The starting design was a 119-residue nanobody (VHH) modelled against the UPF0250 protein YPO2600/y1174/YP_1113.

Target sequence: MKTKLNELLEFPCSFTYKVMGIAEPQLVDQVVEVVQRHAPGEYTPQVKPSSKGNYHSVSITITATHIDQVETLYEELGNLELVKMVL

Starting nanobody: EVQLVESGGGVVQPGRSLRLSCAASGFPLGIYGTSWVRQAPGKGLEWIGDIWLFGRVIYNPSLKSLVTISRDDSTNTLYLQMNSLRAEDTAIYYCAKTDPDFLDDYDLWGKGTLVTVSS

Predicted complex (target, then binder):
Amino acid sequence: MKTKLNELLEFPCSFTYKVMGIAEPQLVDQVVEVVQRHAPGEYTPQVKPSSKGNYHSVSITITATHIDQVETLYEELGNLELVKMVL
Amino acid sequence: EVQLVESGGGVVQPGRSLRLSCAASGFPLGIYGTSWVRQAPGKGLEWIGDIWLFGRVIYNPSLKSLVTISRDDSTNTLYLQMNSLRAEDTAIYYCAKTDPDFLDDYDLWGKGTLVTVSS
């Protein structure tokens, strides 16, 4: 799926990551730090708790400029220790 | 159609090992969190462990020494290896997909595979 995005996306474009991880205070900061390394900017992530409160869903939207940026962010966000899924 | 199908259950003697499989169709296991859960006769559901994006596994601490969860993304199959089985490991074993909207819940269950540990 990620390798086909270059064929479907016209850059620059808005791209939103939904990062779902353990509900710890540092989750949002870790997500922003990863995003800043690859897409410097000002971000106001939206955070929603899970139904039982064990997880947070962090939504963050970037202006993506190339497919490599999109794929690298997916990989680095998903490798954060607290992160269960990236959609 | 989206489904999970467990297999590999059966009757085993105490002290033996058993590997269960869970074949997923209609969605990629590599993207969604998935779990093994079991239910012993007359008992509630017991979480065994999760496997997360990129293969990170989180175990129920009480079962960690007895089980190994793995995933083969090329065949879209989840595995549960169980060692040193005991009578109390008799249960129906399910695989389940994390609900991406609720995260603490599952939106898809397999029908389960029965493991009976009996001499």

Residues are numbered sequentially along each chain, not by an antibody scheme. The binder's CDR2 lay against the target's helix around Tyr74 to Asn79 and its strand from Lys84 to Leu87, which CDR1 also touched. CDR3 reached from that strand to the target's Ser50 to Asn54 loop. Every structure and binding outcome here came from computation, not from experiment. Each step made one substitution in the baseline, the best design up to that point.

## Step 1: D104S

Asp104 in CDR3 hydrogen-bonded to the target's Ser50 and Asn54 and to the backbone of Lys52 and Gly53. Serine in its place scored far below the baseline and left no reliable pose. It was probably too short, and lacked the charge, to hold the loop as the carboxylate had.

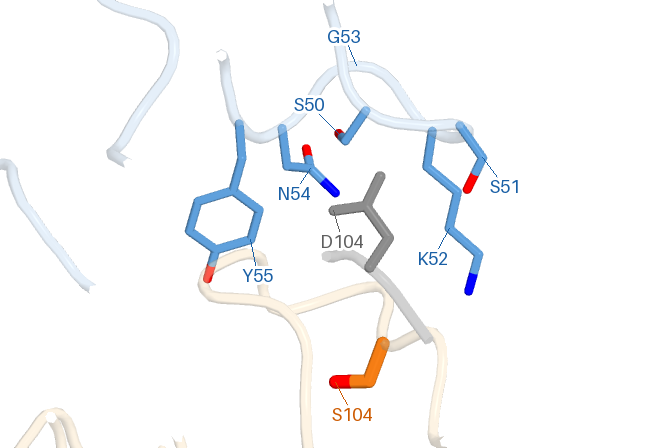
D104S overlaid on the baseline pose by target Ser50 to Tyr55, with the old side chain gray, the new one orange and target residues blue. Throughout, dashed lines are the polar contacts of just the one model drawn; the discussion ignores those that don't recur across predictions.

## Step 2: F54H

Phe54 in CDR2 rested on the target helix at Tyr74, Glu75, Gly78 and Asn79. Histidine was predicted to weaken binding, and its placement was uncertain. The surface over Gly78, which has no side chain, may suit a broad nonpolar ring better than a smaller, polar one.

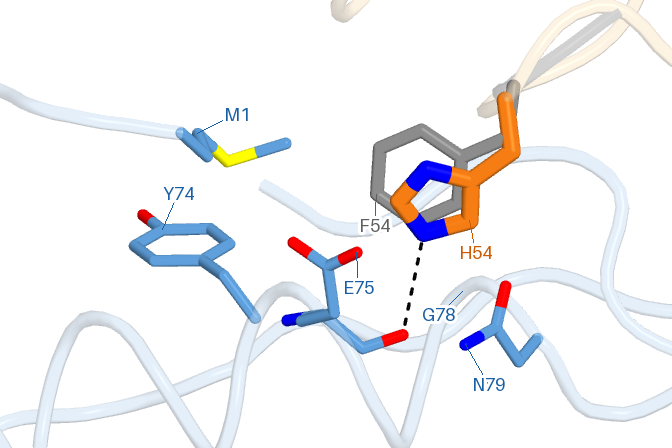
F54H beside target Tyr74, Glu75, Gly78 and Asn79.

## Step 3: Y32D

In CDR1, Tyr32 lay against the target's Met85 and Leu87. Aspartate was computed to be highly unfavorable, with no dependable binding geometry. The substitution likely removed aromatic cover from these hydrophobic side chains and set a charge beside them.

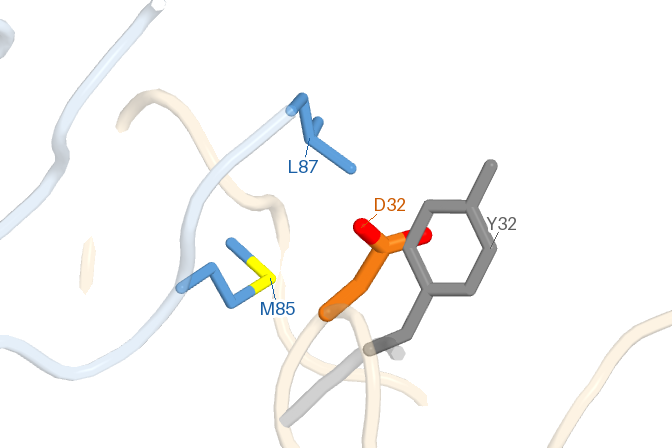
Y32D overlaid on the baseline pose near target Met85 and Leu87.

## Step 4: T98E

Thr98 in CDR3 hydrogen-bonded to target Lys84 and sat against both it and Met85. Glutamate was predicted to diminish binding sharply, and the complex could not be modelled with confidence. Although an acid can pair with lysine, this longer side chain may not have fitted the space threonine occupied.

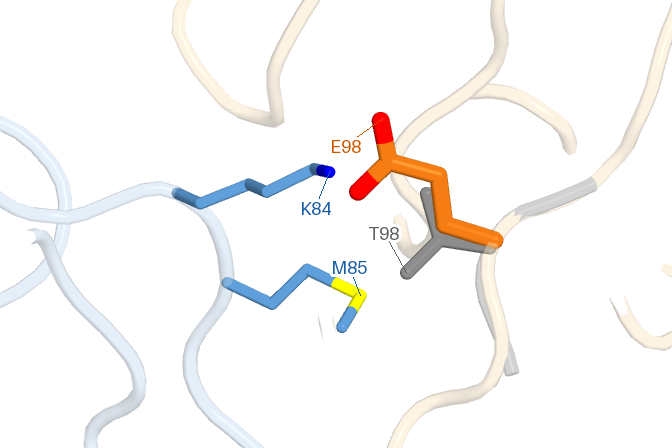
T98E overlaid on the baseline pose near target Lys84 and Met85.

## Step 5: Y32N

Binder Tyr32, still against target Met85 and Leu87, was changed to asparagine. The variant scored far below the baseline and had no well-defined pose. Since both a neutral amide and aspartate fared poorly, loss of the ring was a likelier explanation than charge alone.

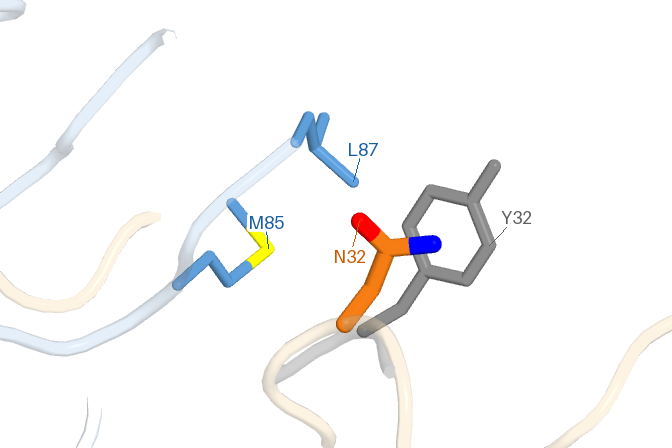
Y32N overlaid on the baseline pose near target Met85 and Leu87.

## Step 6: R56K

Arg56 in CDR2 leaned on the target's Glu81. Lysine was predicted to strengthen binding, and R56K entered the baseline. Lys56 kept that contact and added hydrogen bonds to the backbone of target Gly78 and Val83. Its compact ammonium group probably fitted among the carbonyls near the helix end better than arginine's flat guanidinium.

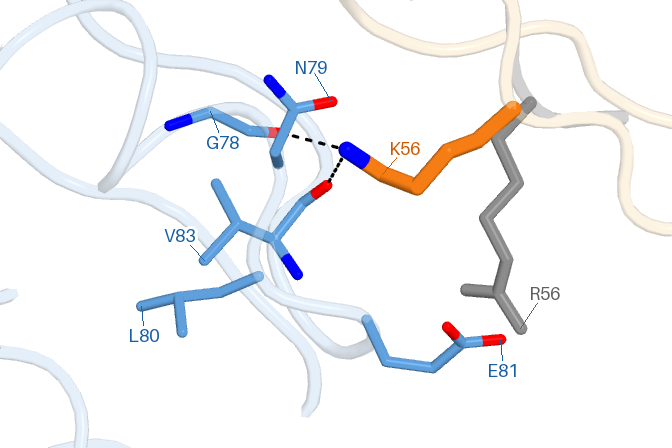
R56K beside target Gly78 to Glu81 and Val83.

## Step 7: G33M

Gly33 in CDR1 only grazed the target's Lys84 and Met85. Methionine here was computed to be strongly unfavorable, and no trustworthy pose emerged. The light contact may have reflected a tight space with little room for a side chain.

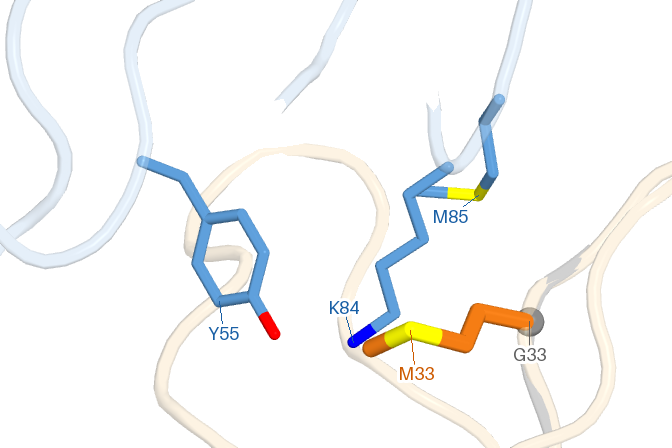
G33M overlaid on the baseline pose near target Tyr55, Lys84 and Met85.

## Step 8: L53W

Leu53 in CDR2 nestled among target Tyr74, Gly78, Met85 and Val86, with a backbone-to-backbone hydrogen bond to Lys84. Tryptophan scored far below leucine and left the binder's position unresolved. The indole was probably too bulky for this site between helix and strand.

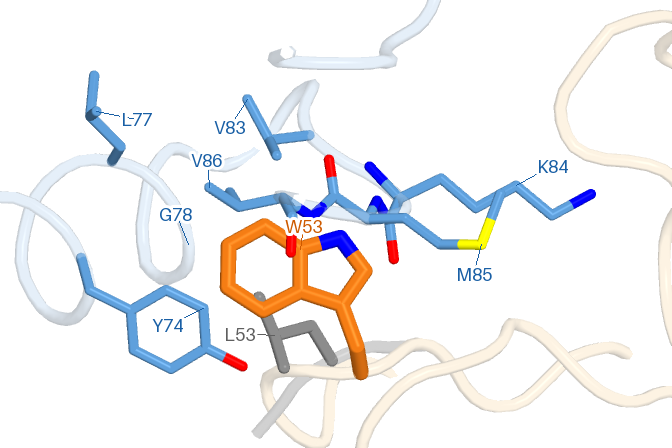
L53W overlaid on the baseline pose near target Tyr74, Leu77, Gly78 and Val83 to Val86.

## Step 9: K56V

The binder's Lys56, which touched target Glu81 and bonded to the backbone of Gly78 and Val83, was replaced by valine. Predicted binding weakened greatly, with no reliable pose. A short, nonpolar side chain cannot donate those hydrogen bonds, which likely explains the loss.

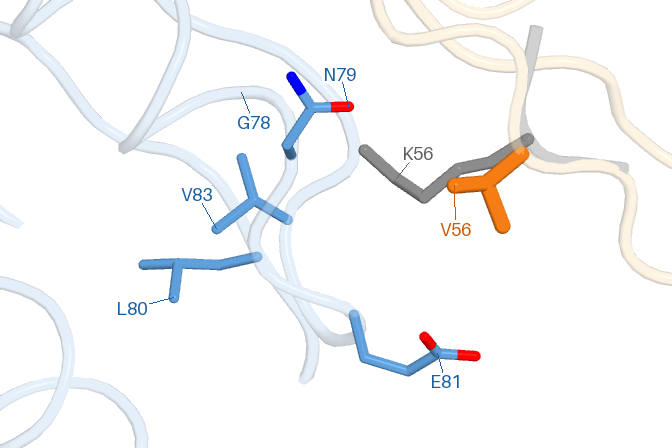
K56V overlaid on the baseline pose near target Gly78 to Glu81 and Val83.

## Step 10: W52E

Trp52 in CDR2 covered the target's Ile22, Val83 and Lys84. Glutamate was computed to be very unfavorable, and the variant could not be placed with confidence. Any attraction to the lysine apparently fell short of replacing the indole's broad nonpolar surface.

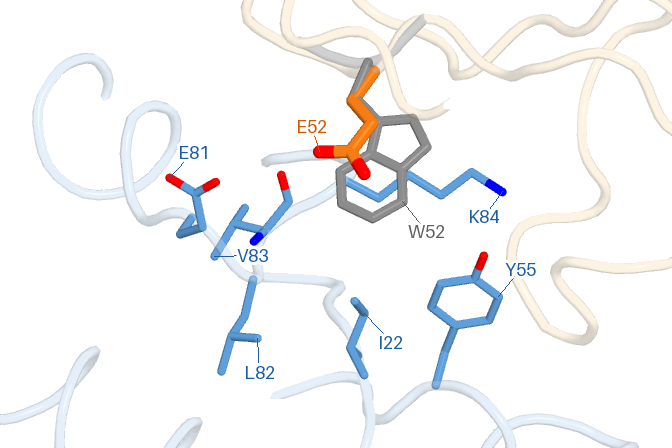
W52E overlaid on the baseline pose near target Ile22, Tyr55 and Glu81 to Lys84.

## Step 11: G33K

Lysine replaced binder Gly33, at the fringe of target Lys84 and Met85. This was predicted to diminish binding severely, and the pose was uncertain. Repulsion from Lys84 was possible, but the similar result with methionine pointed to crowding or a need for glycine's backbone freedom.

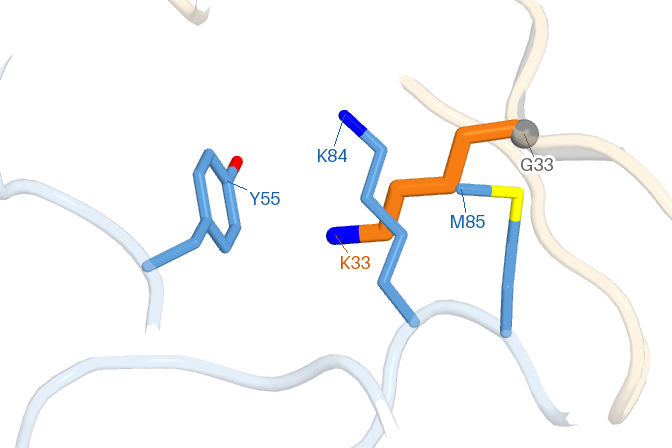
G33K overlaid on the baseline pose near target Tyr55, Lys84 and Met85.

## Step 12: D104I

In this baseline, binder Asp104 hydrogen-bonded to target Ser50 and the backbone of Lys52 and Gly53. Isoleucine scored far below it, with no settled binding mode. Neither a small hydroxyl nor a hydrocarbon had served here, suggesting that the loop favored the carboxylate as a hydrogen-bond acceptor.

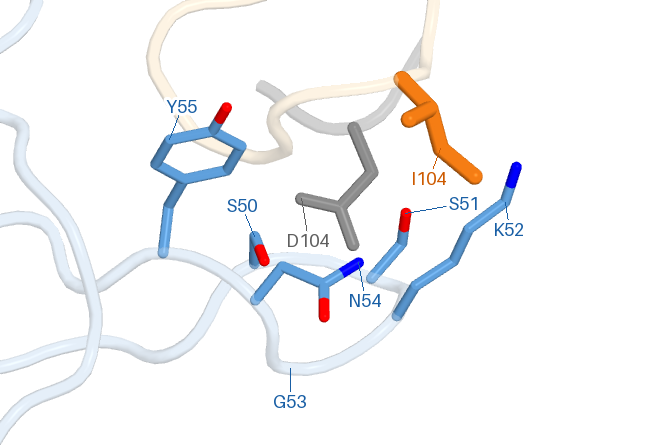
D104I overlaid on the baseline pose near target Ser50 to Tyr55.

## Step 13: G30S

Gly30 in CDR1 had no persistent contact with the target. Serine scored about level with the baseline and was not carried forward. It made no lasting contact either, although binder Phe102 now touched target Ser51. Position 30 probably lay too far from the target for a small change to matter.

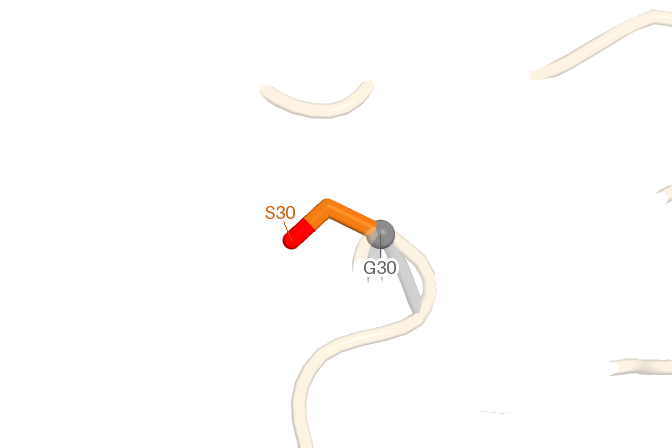
G30S, with no target residue close enough to draw.

## Step 14: I58D

Ile58 in CDR2 made no consistent contact with the target. Aspartate was predicted to boost binding, and I58D joined R56K in the baseline.

Asp58 formed a salt bridge with target Lys84, while binder Asp50 lost its own. The binder's Trp52 and Leu103 gained contact with target Met85 as its Tyr32 lost it. Trp52 also left target Ile22, and binder Phe102 met target Ser51. The benefit may have come from a better-placed partner for Lys84, from the repacking, or from both.

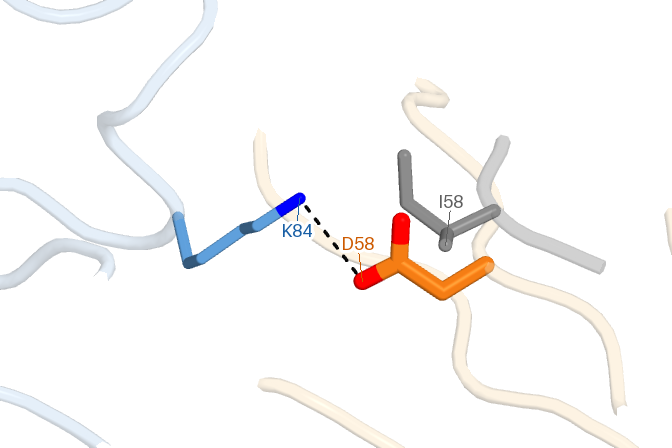
I58D beside target Lys84.

## Step 15: I31M

Ile31 in CDR1 just brushed the target's Met85 and Leu87. Methionine was computed to be highly unfavorable and gave no dependable pose. Such slight contacts did not explain the result, though the branched isoleucine may have helped shape CDR1.

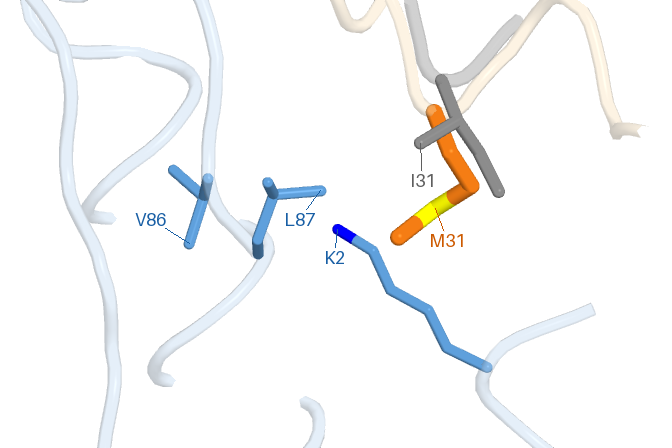
I31M near target Lys2, Val86 and Leu87.

## Step 16: F102D

Phe102 in CDR3 rested against target Ser51. With aspartate there, predicted binding strengthened greatly, and F102D was carried forward.

Asp102 sat against target Ser50 and Ser51 and hydrogen-bonded to both the side chain and backbone of Ser51. This polar loop likely suited a carboxylate better than a phenyl ring. Elsewhere, binder Tyr32 regained target Met85, the backbone of binder Pro100 bonded to target Lys18, and binder Asp104 settled against target Ser50. In exchange, Asp104's backbone lost a hydrogen bond to target Lys52, and binder Asp105 lost its hydrogen bond to Ser51 and salt bridge with Lys52.

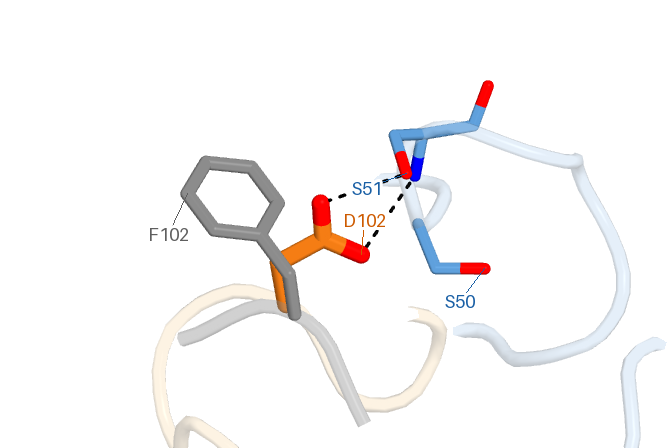
F102D beside target Ser50 and Ser51.

## Step 17: D102G

Glycine replaced binder Asp102, which had touched target Ser50 and bonded to Ser51. The variant scored far below the baseline. Gly102 only skimmed Ser50, binder Asp104 lost its packing on Ser50 and its bond to the backbone of target Gly53, and binder Trp52 left target Met85. This suggested that aspartate's value lay in its own interactions, beyond simply removing phenylalanine.

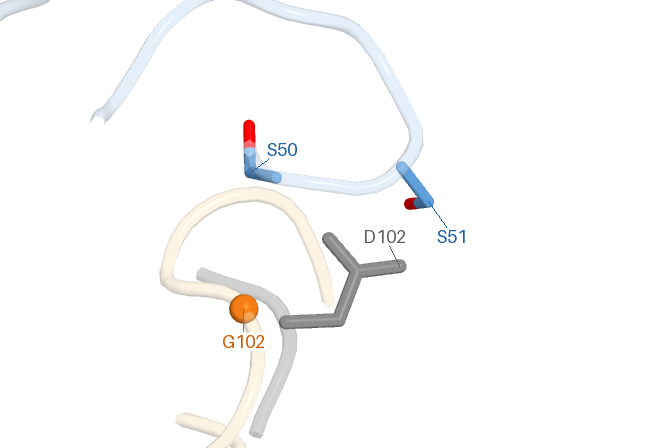
D102G beside target Ser50 and Ser51.

## Step 18: L53D

Binder Leu53, seated among target Tyr74, Gly78, Met85 and Val86 and backbone-bonded to Lys84, became aspartate. The substitution was predicted to weaken binding greatly. Asp53 touched Met85 and bonded to the Val86 backbone, but lost the helix contacts and the Lys84 bond. Binder Tyr32, Trp52 and Phe54 also lost target Leu87, Met85 and Asn79, respectively. Taken with the tryptophan result, this implied a site suited to a medium-sized hydrophobic residue.

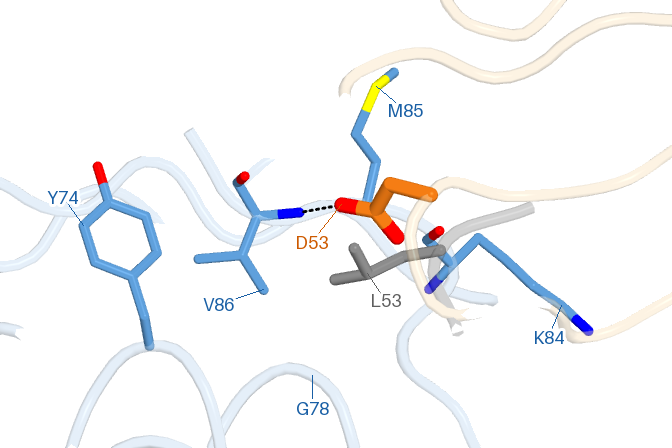
L53D beside target Tyr74, Gly78 and Lys84 to Val86.

## The final design and what the target favored

The best design combined R56K, I58D and F102D. It scored far above the start and had a confidently predicted interface.

Final nanobody: EVQLVESGGGVVQPGRSLRLSCAASGFPLGIYGTSWVRQAPGKGLEWIGDIWLFGKVDYNPSLKSLVTISRDDSTNTLYLQMNSLRAEDTAIYYCAKTDPDDLDDYDLWGKGTLVTVSS

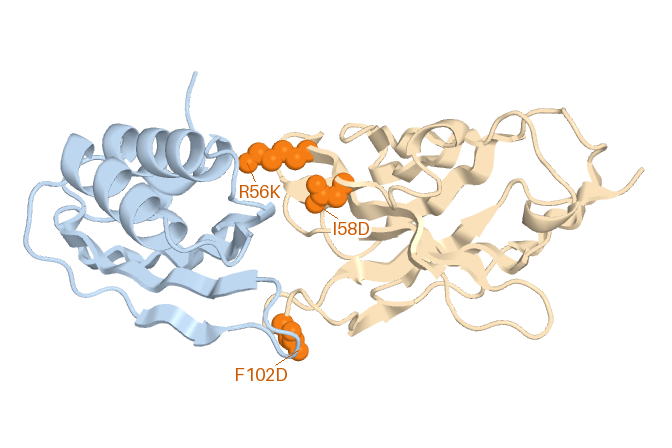
The final complex, with the target pale blue, the binder pale orange and side chains that differ from the start as orange spheres.

Over the target's helix and final strand, the predictions favored close-fitting nonpolar side chains. The binder supplied leucine at 53 between the two, phenylalanine at 54 on the helix, and tryptophan at 52 and tyrosine at 32 along the strand. Around this core, they favored lysine at binder position 56 for the target's backbone carbonyls, and aspartate at 58 for target Lys84.

At the target's Ser50 to Asn54 loop, the predictions favored short acidic hydrogen-bond acceptors, with aspartate at binder positions 102 and 104. Between them, Leu103 lay on target Met20, Tyr55 and Met85, while binder Pro100 and Asp101 engaged target Lys18, though these three positions were never varied.

The substitutions computed to be worth avoiding put polar residues in the nonpolar core, added bulk at binder positions 33 or 53, or stripped the charged groups from 56, 102 or 104. Methionine at 31 and glutamate at 98 were also disfavored. Placement appeared to matter as much as charge, since an acid near target Lys84 was predicted to strengthen binding from position 58 but to weaken it greatly from position 98.